# Mutating an antibody Fv against an HTH arsR-type domain-containing protein

The target is an HTH arsR-type domain-containing protein: MVQFVHPARQDITLAGVLAALADPARLMIVKSLIGQKDCMSCTAAAPCPDMAKSTLSNHFRVLREAGLIHTTKQGVEHRNAVRVADINARFPGLLKTILKHADE

The starting Fv, with each chain numbered sequentially: VH: QVQLVQSGAEVKKPGASVKVSCKAFGYNLEDDKVHWVRQAPGQGLEWVGWILPFLEATNYAQKFQGRVTMTRDTSISTAYMELSRLRSDDTAVYYCARLNTHTRGLGIWGQGTMVTVSS VL: DIQMTQSPSSVSASVGDRVTIACRASESVRSRLNWYQQRPGKAPQLLIYAASSLASGVPSRFSGSGSGTDFTLTINSLQPEDFATYYCQQNTNGRITFGGGTKLEIK

Structure prediction before any mutation:
Amino acid sequence: MVQFVHPARQDITLAGVLAALADPARLMIVKSLIGQKDCMSCTAAAPCPDMAKSTLSNHFRVLREAGLIHTTKQGVEHRNAVRVADINARFPGLLKTILKHADE
Amino acid sequence: QVQLVQSGAEVKKPGASVKVSCKAFGYNLEDDKVHWVRQAPGQGLEWVGWILPFLEATNYAQKFQGRVTMTRDTSISTAYMELSRLRSDDTAVYYCARLNTHTRGLGIWGQGTMVTVSS
Amino acid sequence: DIQMTQSPSSVSASVGDRVTIACRASESVRSRLNWYQQRPGKAPQLLIYAASSLASGVPSRFSGSGSGTDFTLTINSLQPEDFATYYCQQNTNGRITFGGGTKLEIK
Repeated sequence: MVQFVHPARQDITLAGVLAALADPARLMIVKSLIGQKDCMSCTAAAPCPDMAKSTLSNHFRVLREAGLIHTTKQGVEHRNAVRVADINARFPGLLKTILKHADE
Repeated sequence: QVQLVQSGAEVKKPGASVKVSCKAFGYNLEDDKVHWVRQAPGQGLEWVGWILPFLEATNYAQKFQGRVTMTRDTSISTAYMELSRLRSDDTAVYYCARLNTHTRGLGIWGQGTMVTVSS
Repeated sequence: DIQMTQSPSSVSASVGDRVTIACRASESVRSRLNWYQQRPGKAPQLLIYAASSLASGVPSRFSGSGSGTDFTLTINSLQPEDFATYYCQQNTNGRITFGGGTKLEIK
């Protein structure tokens, strides 16, 4: 049984967020989870990058431990959501600015 | 408490446009997708699209692509849906609803705005 | 887009009855299916999410089941307030579709 660890809002650090988003794949995953590509487990090709499950699982772990995503068990699947409210409260404007430039 | 309050009923002629507002109370509008759903009299629910206010990102149902524009004004915590080139079959109650990121369901709904299109 | 088909379109039942409403998706939605209740003249309300999880404040006489393409809403021991229209809804890829609705009427 795996229990997901999520930092509290007040424990999310700028350095942690920036380090987690410095990887192009993780930046794409966050953008995919937020935008039109609402991929919960990346099973639909269009909204999520096509990568191995073990690599994707590690990316989700890094994002989760940095406080960027929240993972819940819903039935037999795990669903991920970007913690938009927490990041915006900690670092107003940061996530918006990063994501606006993510395609460049 | 968390609440969405919509603008009042509208009567429009064919060919006109309508802009419905949805004001958020008790939460930060920027943080969650706002969905728009309509319901013609005696009919079922039909998804129109969503806006994610902090990114200004939108996604529209194919049926409405080219006729619908969703916007927001975060300074007054308000989302908008504008539908142009109205036809009689656009007569419906238009709802805004907030997506809950945990459930992925529409947990908070506005009261609805009746838009009537007639000559 | 994924088509959602509900059956029946209407059902008549008495207080205390058990009612089952079906919803079928044109392709797998896994467990990403929600149910809504809409009383006359009111906005819809979320009833069940993720196929089987009850939304906050929803009585335990409501239950959902299914995965993939076939889903069921069951109401045990109907109460007077349960006479409403019920909609299934998928949210697999951020593009929502609703079923056609099932009107539950008092017999």

All structures and changes in binding described here are a computer model's predictions, not measurements.

## The VL loops

The first mutant is VL Ile96→Tyr, in CDR-L3, where the isoleucine makes no consistent contact with the target. Predicted affinity rises, and this mutant becomes the baseline, the design that later mutants are built on and compared with. The tyrosine just reaches target Gln36, while VH Phe54 loses its packing against target Ile34. A longer side chain may help span the gap, though so light a contact is only a partial explanation.

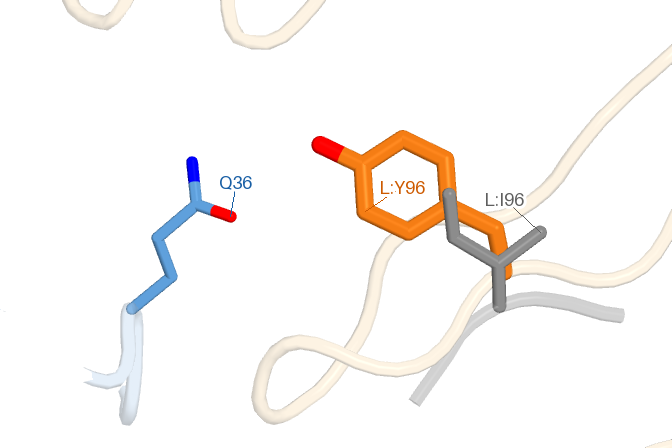
VL Ile96→Tyr beside target Gln36, with the old side chain in gray, the new one in orange and the target in blue. Only one of the repeated predictions is pictured each time, with dashes for its possible hydrogen bonds; the description keeps to bonds found in a majority of the models.

VL Gly94→Ala adds a methyl group to a residue whose backbone hydrogen-bonds to the backbone of target Gln36. Predicted affinity hardly moves, so the baseline keeps its glycine. Alanine rests against Gln36 in place of that bond, perhaps an even trade.

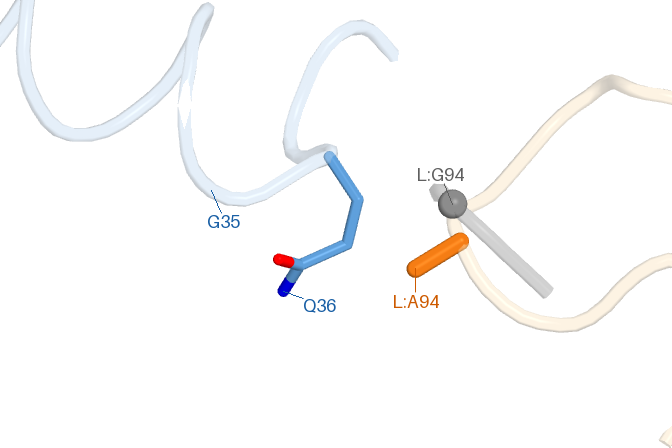
VL Gly94→Ala with target Gly35 and Gln36.

Next door, VL Asn93→Gly strips the side chain from a residue that grazes target Gly35, Gln36, Lys37 and Asp38. Predicted affinity falls sharply, and the mutation is dropped. The model cannot place this mutant reliably, so there are no new contacts to read. One possibility is that consecutive glycines at 93 and 94 leave the loop too flexible.

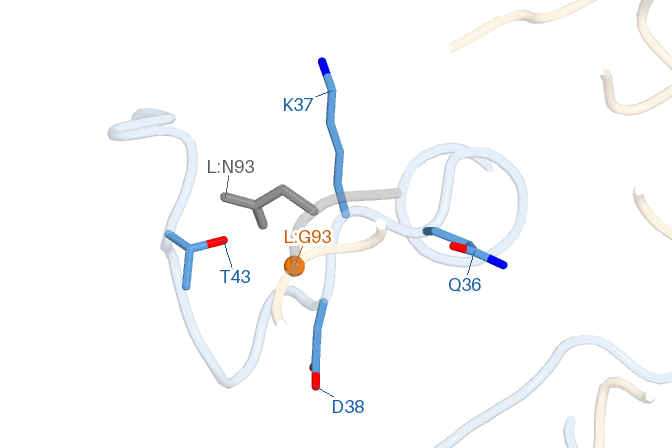
VL Asn93→Gly with target Gln36, Lys37, Asp38 and Thr43.

VL Thr92→Ser removes a methyl group from a residue that only brushes target Asp38. The result is a fall in predicted affinity, and threonine stays. Again the binding pose is uncertain. The faint original contact does little to explain the loss, but the branched side chain may help shape CDR-L3.

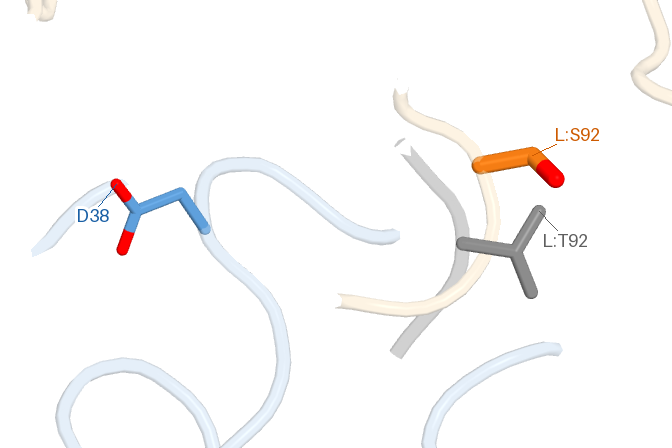
VL Thr92→Ser near target Asp38.

VL Tyr96→Thr puts a small polar residue in place of the ring that just reaches target Gln36. Predicted affinity falls a long way, leaving tyrosine in the baseline. No dependable pose emerges for the mutant. Since isoleucine and threonine both trail tyrosine, this position seems to prefer the reach of a ring to a short, branched side chain.

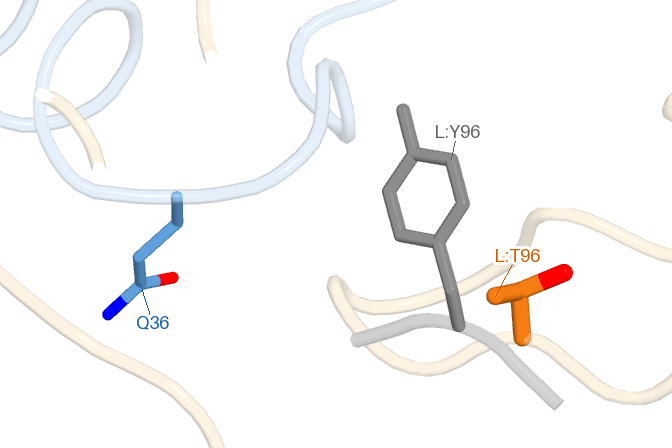
VL Tyr96→Thr beside target Gln36.

In CDR-L1, VL Arg30→Gly removes a side chain that forms a salt bridge with target Glu77. There is a steep fall in predicted affinity, and arginine is retained. The model does not settle on a bound structure. This particular baseline may rely on the salt bridge or tolerate a looser loop poorly, but without a pose the cause stays open.

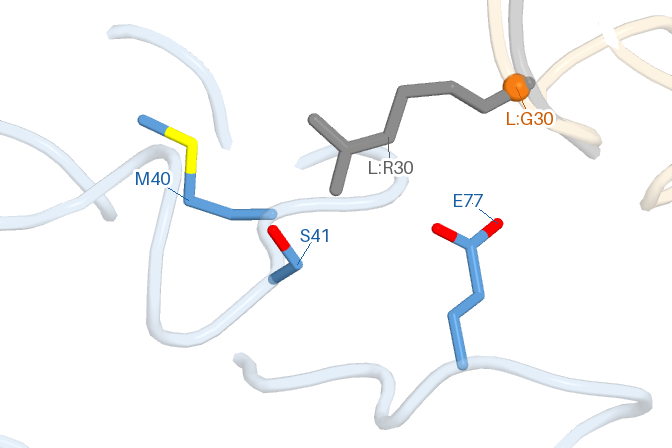
VL Arg30→Gly with target Met40, Ser41 and Glu77.

## CDR-H1 and CDR-H2 at the target's helices

VH Lys33→Tyr changes a CDR-H1 residue that hydrogen-bonds to the backbone of target Ile34 and lies against Gln36, where a helix gives way to a loop. Predicted affinity rises sharply, making this the new baseline.

Tyrosine keeps both interactions, and more appear around it. VH Trp50 meets target Gly35, VL Tyr96 now sits against target Gln36, and the backbone of VL Asn91 hydrogen-bonds to target Arg79. A plausible reading is that the rigid ring donates the same hydrogen bond without burying a charge, and helps the neighboring loops seat more closely.

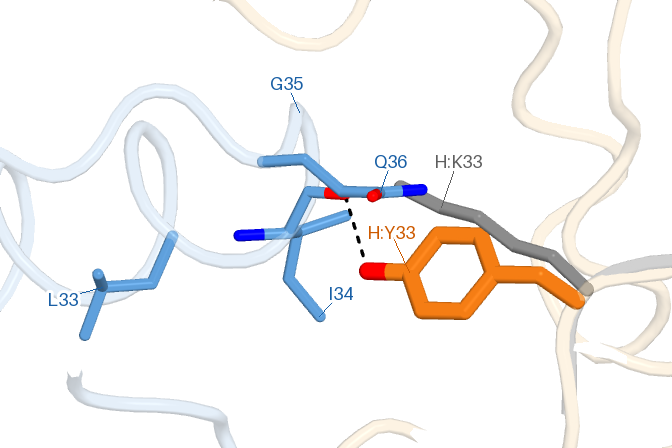
VH Lys33→Tyr with target Leu33, Ile34, Gly35 and Gln36.

VH Phe54→Ile alters CDR-H2, where the phenyl ring nestles against the target's helical residues Val84, Leu95 and Lys96. Predicted affinity falls, so phenylalanine stays. Isoleucine touches Val84 and Asn88 but gives up Leu95 and Lys96. Elsewhere, VH Glu56 gains a salt bridge to target Lys96 and VL Arg32 gains contact with target Asp38, while VL Asn91 loses its hydrogen bonds to target Arg79. The smaller side chain probably cannot cover this largely nonpolar patch as well as the ring does.

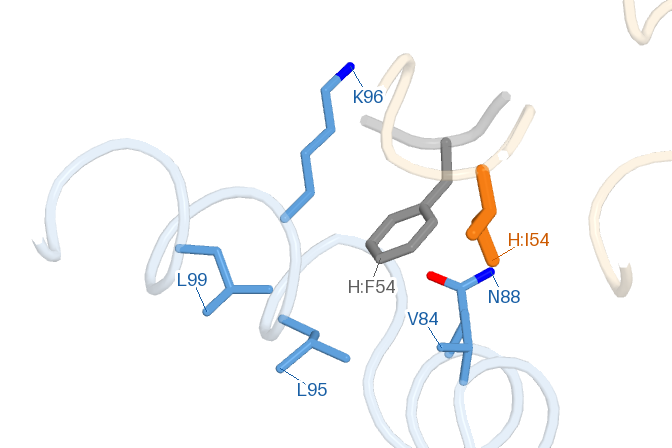
VH Phe54→Ile with target Val84, Asn88, Leu95, Lys96 and Leu99.

In the same loop, VH Leu52→Phe enlarges a residue that leans on target Ile34. Predicted affinity is about level, and the baseline keeps leucine. The ring contacts both Ile34 and Val84. In addition, VH Glu30 pairs with target Lys96, VH Tyr33 bonds to the backbone of target Leu33, and VH Phe54 meets target Asn88. These extra contacts bring no clear benefit, perhaps because leucine already supplies the packing that matters.

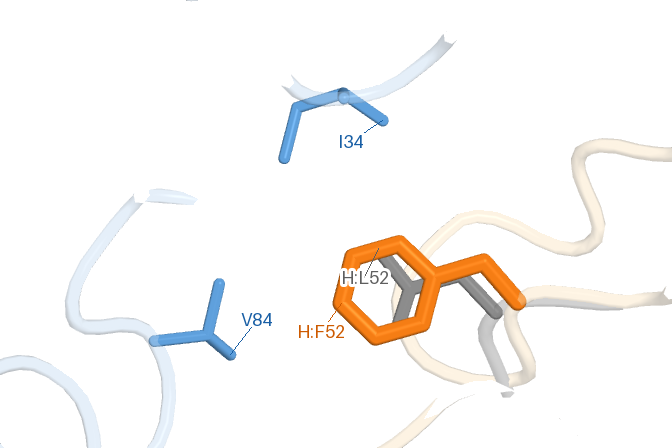
VH Leu52→Phe with target Ile34 and Val84.

## CDR-L3 and CDR-H3 around target Gln36 and Arg79

VL Gly94→Thr places a branched side chain on the residue that pairs, backbone to backbone, with target Gln36. Predicted affinity falls steeply, and the mutation is discarded. Threonine preserves that hydrogen bond and adds one to the backbone of target Gly35, so the contacts do not account for the loss. Branching so close to the main chain may strain a loop shape that glycine and alanine can adopt.

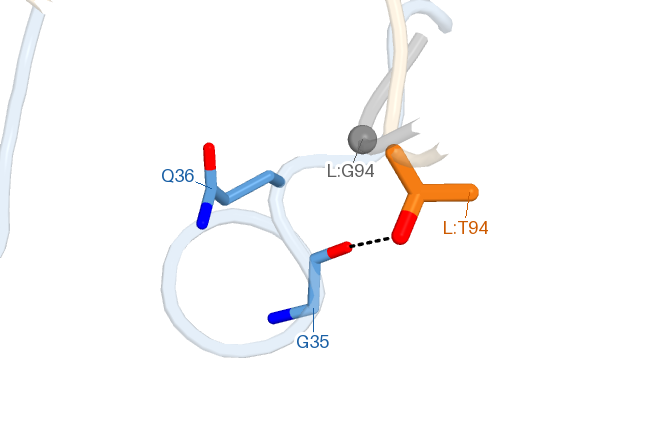
VL Gly94→Thr with target Gly35 and Gln36.

In CDR-H3, VH Arg104→Phe replaces an arginine that hydrogen-bonds to the backbone of target Asn80 and lies along target Arg79, close to its positive charge. Predicted affinity rises, and the mutant takes over as the baseline.

Phenylalanine gives up the hydrogen bond but presses against both Arg79 and Gln36. VH Thr101 also gains contact with target Ala81, and VL Arg30 forms a salt bridge with target Asp38. The likely advantage is that a neutral ring removes charge repulsion while offering a flat face to the target's arginine.

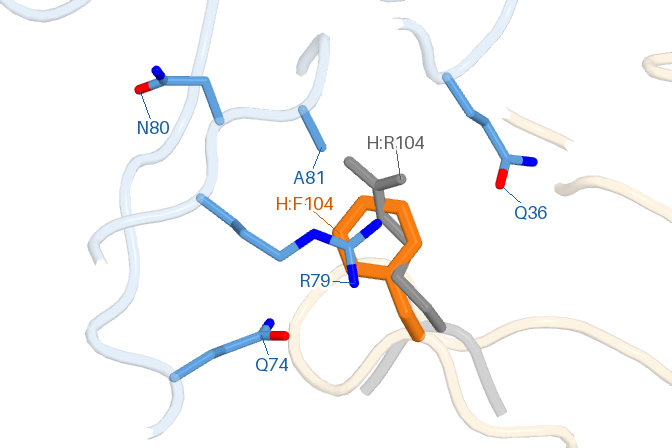
VH Arg104→Phe with target Gln36, Gln74, Arg79, Asn80 and Ala81.

VL Gly94→Trp brings the largest side chain to the site of the backbone bond with target Gln36. Predicted affinity falls, so glycine remains. Tryptophan spreads over target Leu33, Ile34 and Gly35, but the backbone bond disappears. VH Tyr33 and Trp50 also lose their packing with Gln36, as does VH Thr101 with target Ala81. The bulky ring appears to win its own contacts at its neighbors' expense.

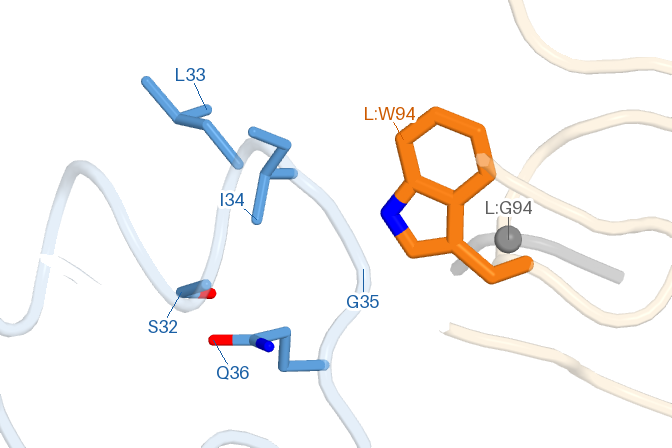
VL Gly94→Trp with the target stretch from Ser32 to Gln36.

VH Phe104→Leu swaps the ring that touches target Gln36 and Arg79 for a smaller aliphatic group. A fall in predicted affinity follows, and phenylalanine is kept. Leucine still meets Arg79 but misses Gln36, and the contact between VH Thr101 and target Ala81 is lost. Both residues are neutral, which suggests that the ring's size and shape matter beyond simply removing a charge.

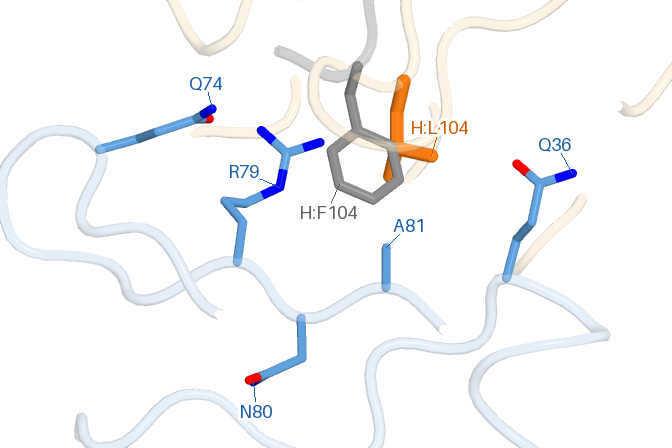
VH Phe104→Leu with target Gln36, Gln74, Arg79, Asn80 and Ala81.

## Along the target's strands, from His70 to Arg79

VL Arg30→Gly comes up again, now on a baseline where the arginine forms salt bridges with target Asp38 and Glu77. This time predicted affinity is essentially unchanged, and arginine stays. Glycine only skims target Thr43 and Glu77, and VL Arg32 loses its salt bridge to Asp38. However, VL Ser31 picks up hydrogen bonds to Glu77 and the backbone of target Gln74.

Those bonds may compensate, and an interface that now includes VH Tyr33 and Phe104 may depend less on this loop. The same mutation can fare very differently on different backgrounds.

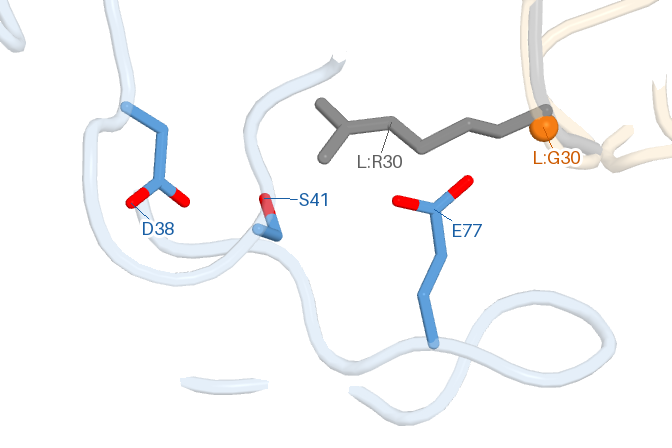
VL Arg30→Gly with target Asp38, Ser41 and Glu77.

VL Asn91→Tyr changes a CDR-L3 residue that hydrogen-bonds to target Arg79 through both its backbone and its side chain. Predicted affinity holds steady, and the mutation is not carried forward. Tyrosine bonds to target Gln74 instead, apparently exchanging one polar partner for another of similar value.

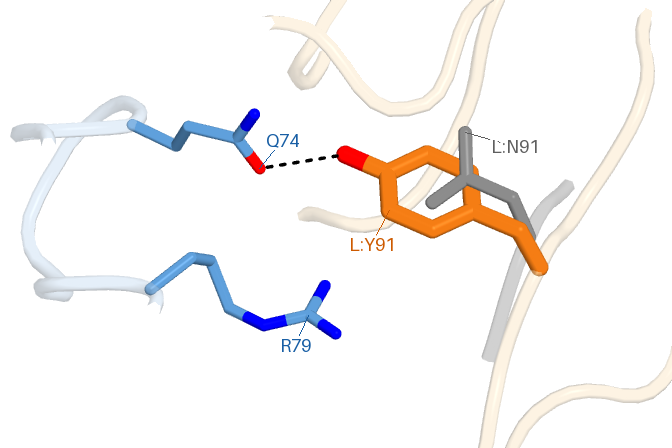
VL Asn91→Tyr with target Gln74 and Arg79.

With VL Arg30→Ser, a short, neutral side chain replaces the one paired with target Asp38 and Glu77. Little changes in predicted affinity, so the baseline stands. Serine makes only glancing contact with target Val76 and Glu77, while VL Ser31 settles against target Gly75 and bonds to the backbone of Val76. As with glycine on this baseline, the neighboring serine may make up for the missing salt bridges.

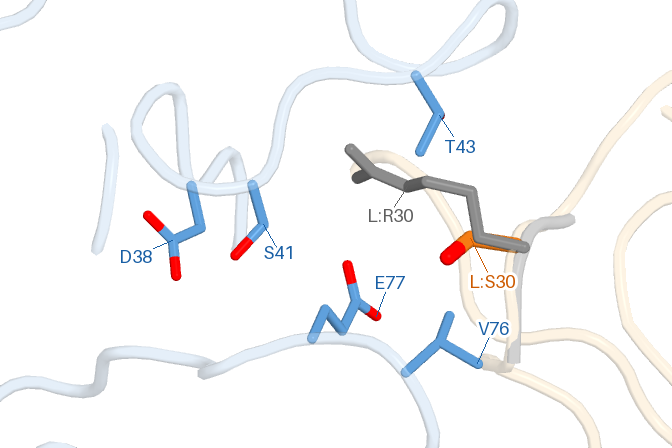
VL Arg30→Ser with target Asp38, Ser41, Thr43, Val76 and Glu77.

VH His102→Leu alters a CDR-H3 residue that rests on target His70 and uses its own backbone to hydrogen-bond to target Gln74. Predicted affinity stays about where it was, and histidine is retained. Leucine reproduces both interactions, which suggests that neither needs the imidazole ring.

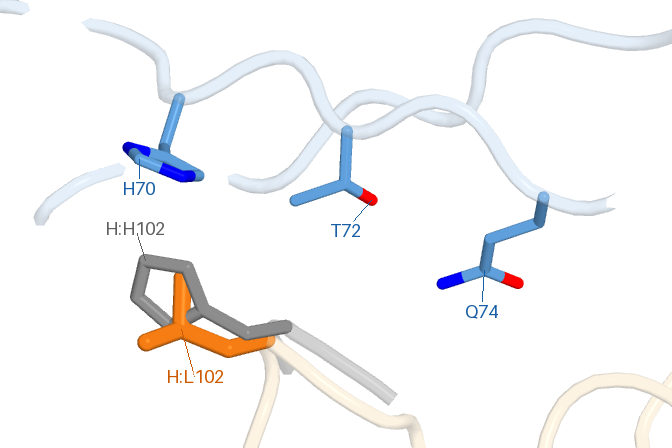
VH His102→Leu with target His70, Thr72 and Gln74.

## The interface as a whole

The highest-ranked design in the series carries VH Lys33→Tyr + VH Arg104→Phe + VL Ile96→Tyr. Its predicted affinity is far above that of the starting Fv, and its interface is modelled with confidence.

Its sequence is: VH: QVQLVQSGAEVKKPGASVKVSCKAFGYNLEDDYVHWVRQAPGQGLEWVGWILPFLEATNYAQKFQGRVTMTRDTSISTAYMELSRLRSDDTAVYYCARLNTHTFGLGIWGQGTMVTVSS VL: DIQMTQSPSSVSASVGDRVTIACRASESVRSRLNWYQQRPGKAPQLLIYAASSLASGVPSRFSGSGSGTDFTLTINSLQPEDFATYYCQQNTNGRYTFGGGTKLEIK

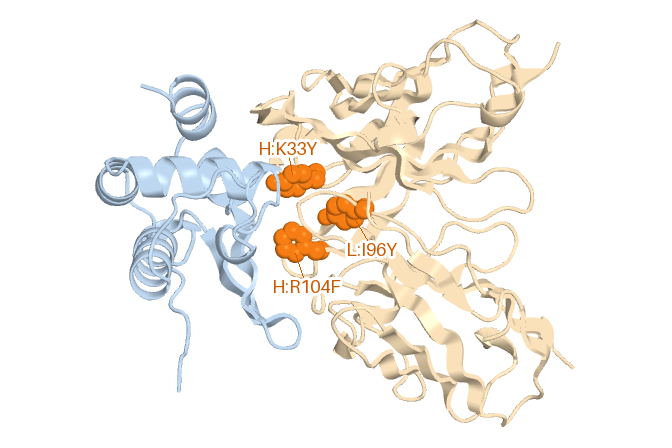
The final complex, with the target in pale blue, the Fv in pale orange and the side chains that differ from the start as orange spheres.

The predictions favor a binder that surrounds target Gln36 with aromatic side chains: VH Tyr33, Trp50 and Phe104, together with VL Tyr96. Tyrosine suits VH 33 and VL 96, where it both packs and hydrogen-bonds in the final model. At VH 104, beside target Arg79, a neutral ring does better than either arginine or leucine.

On the target's helices, the favored surface is hydrophobic. VH Leu52, Phe54 and Leu55 together cover target Ile34, Val84, Leu95, Lys96 and Leu99. Position 54 prefers phenylalanine to isoleucine, while position 52 accepts leucine or phenylalanine. Along the strands there is more freedom: with the aromatic residues in place, VL 30, VL 91 and VH 102 each tolerate the replacements tried, although VL Arg30→Gly is costly on an earlier baseline.

The predictions argue against trimming VL Thr92 or Asn93, however slight their contacts look, and against a branched or bulky residue at VL 94, where glycine or alanine fits. They also caution against judging a mutation by the contacts it adds, since those can come with level or lower predicted affinity.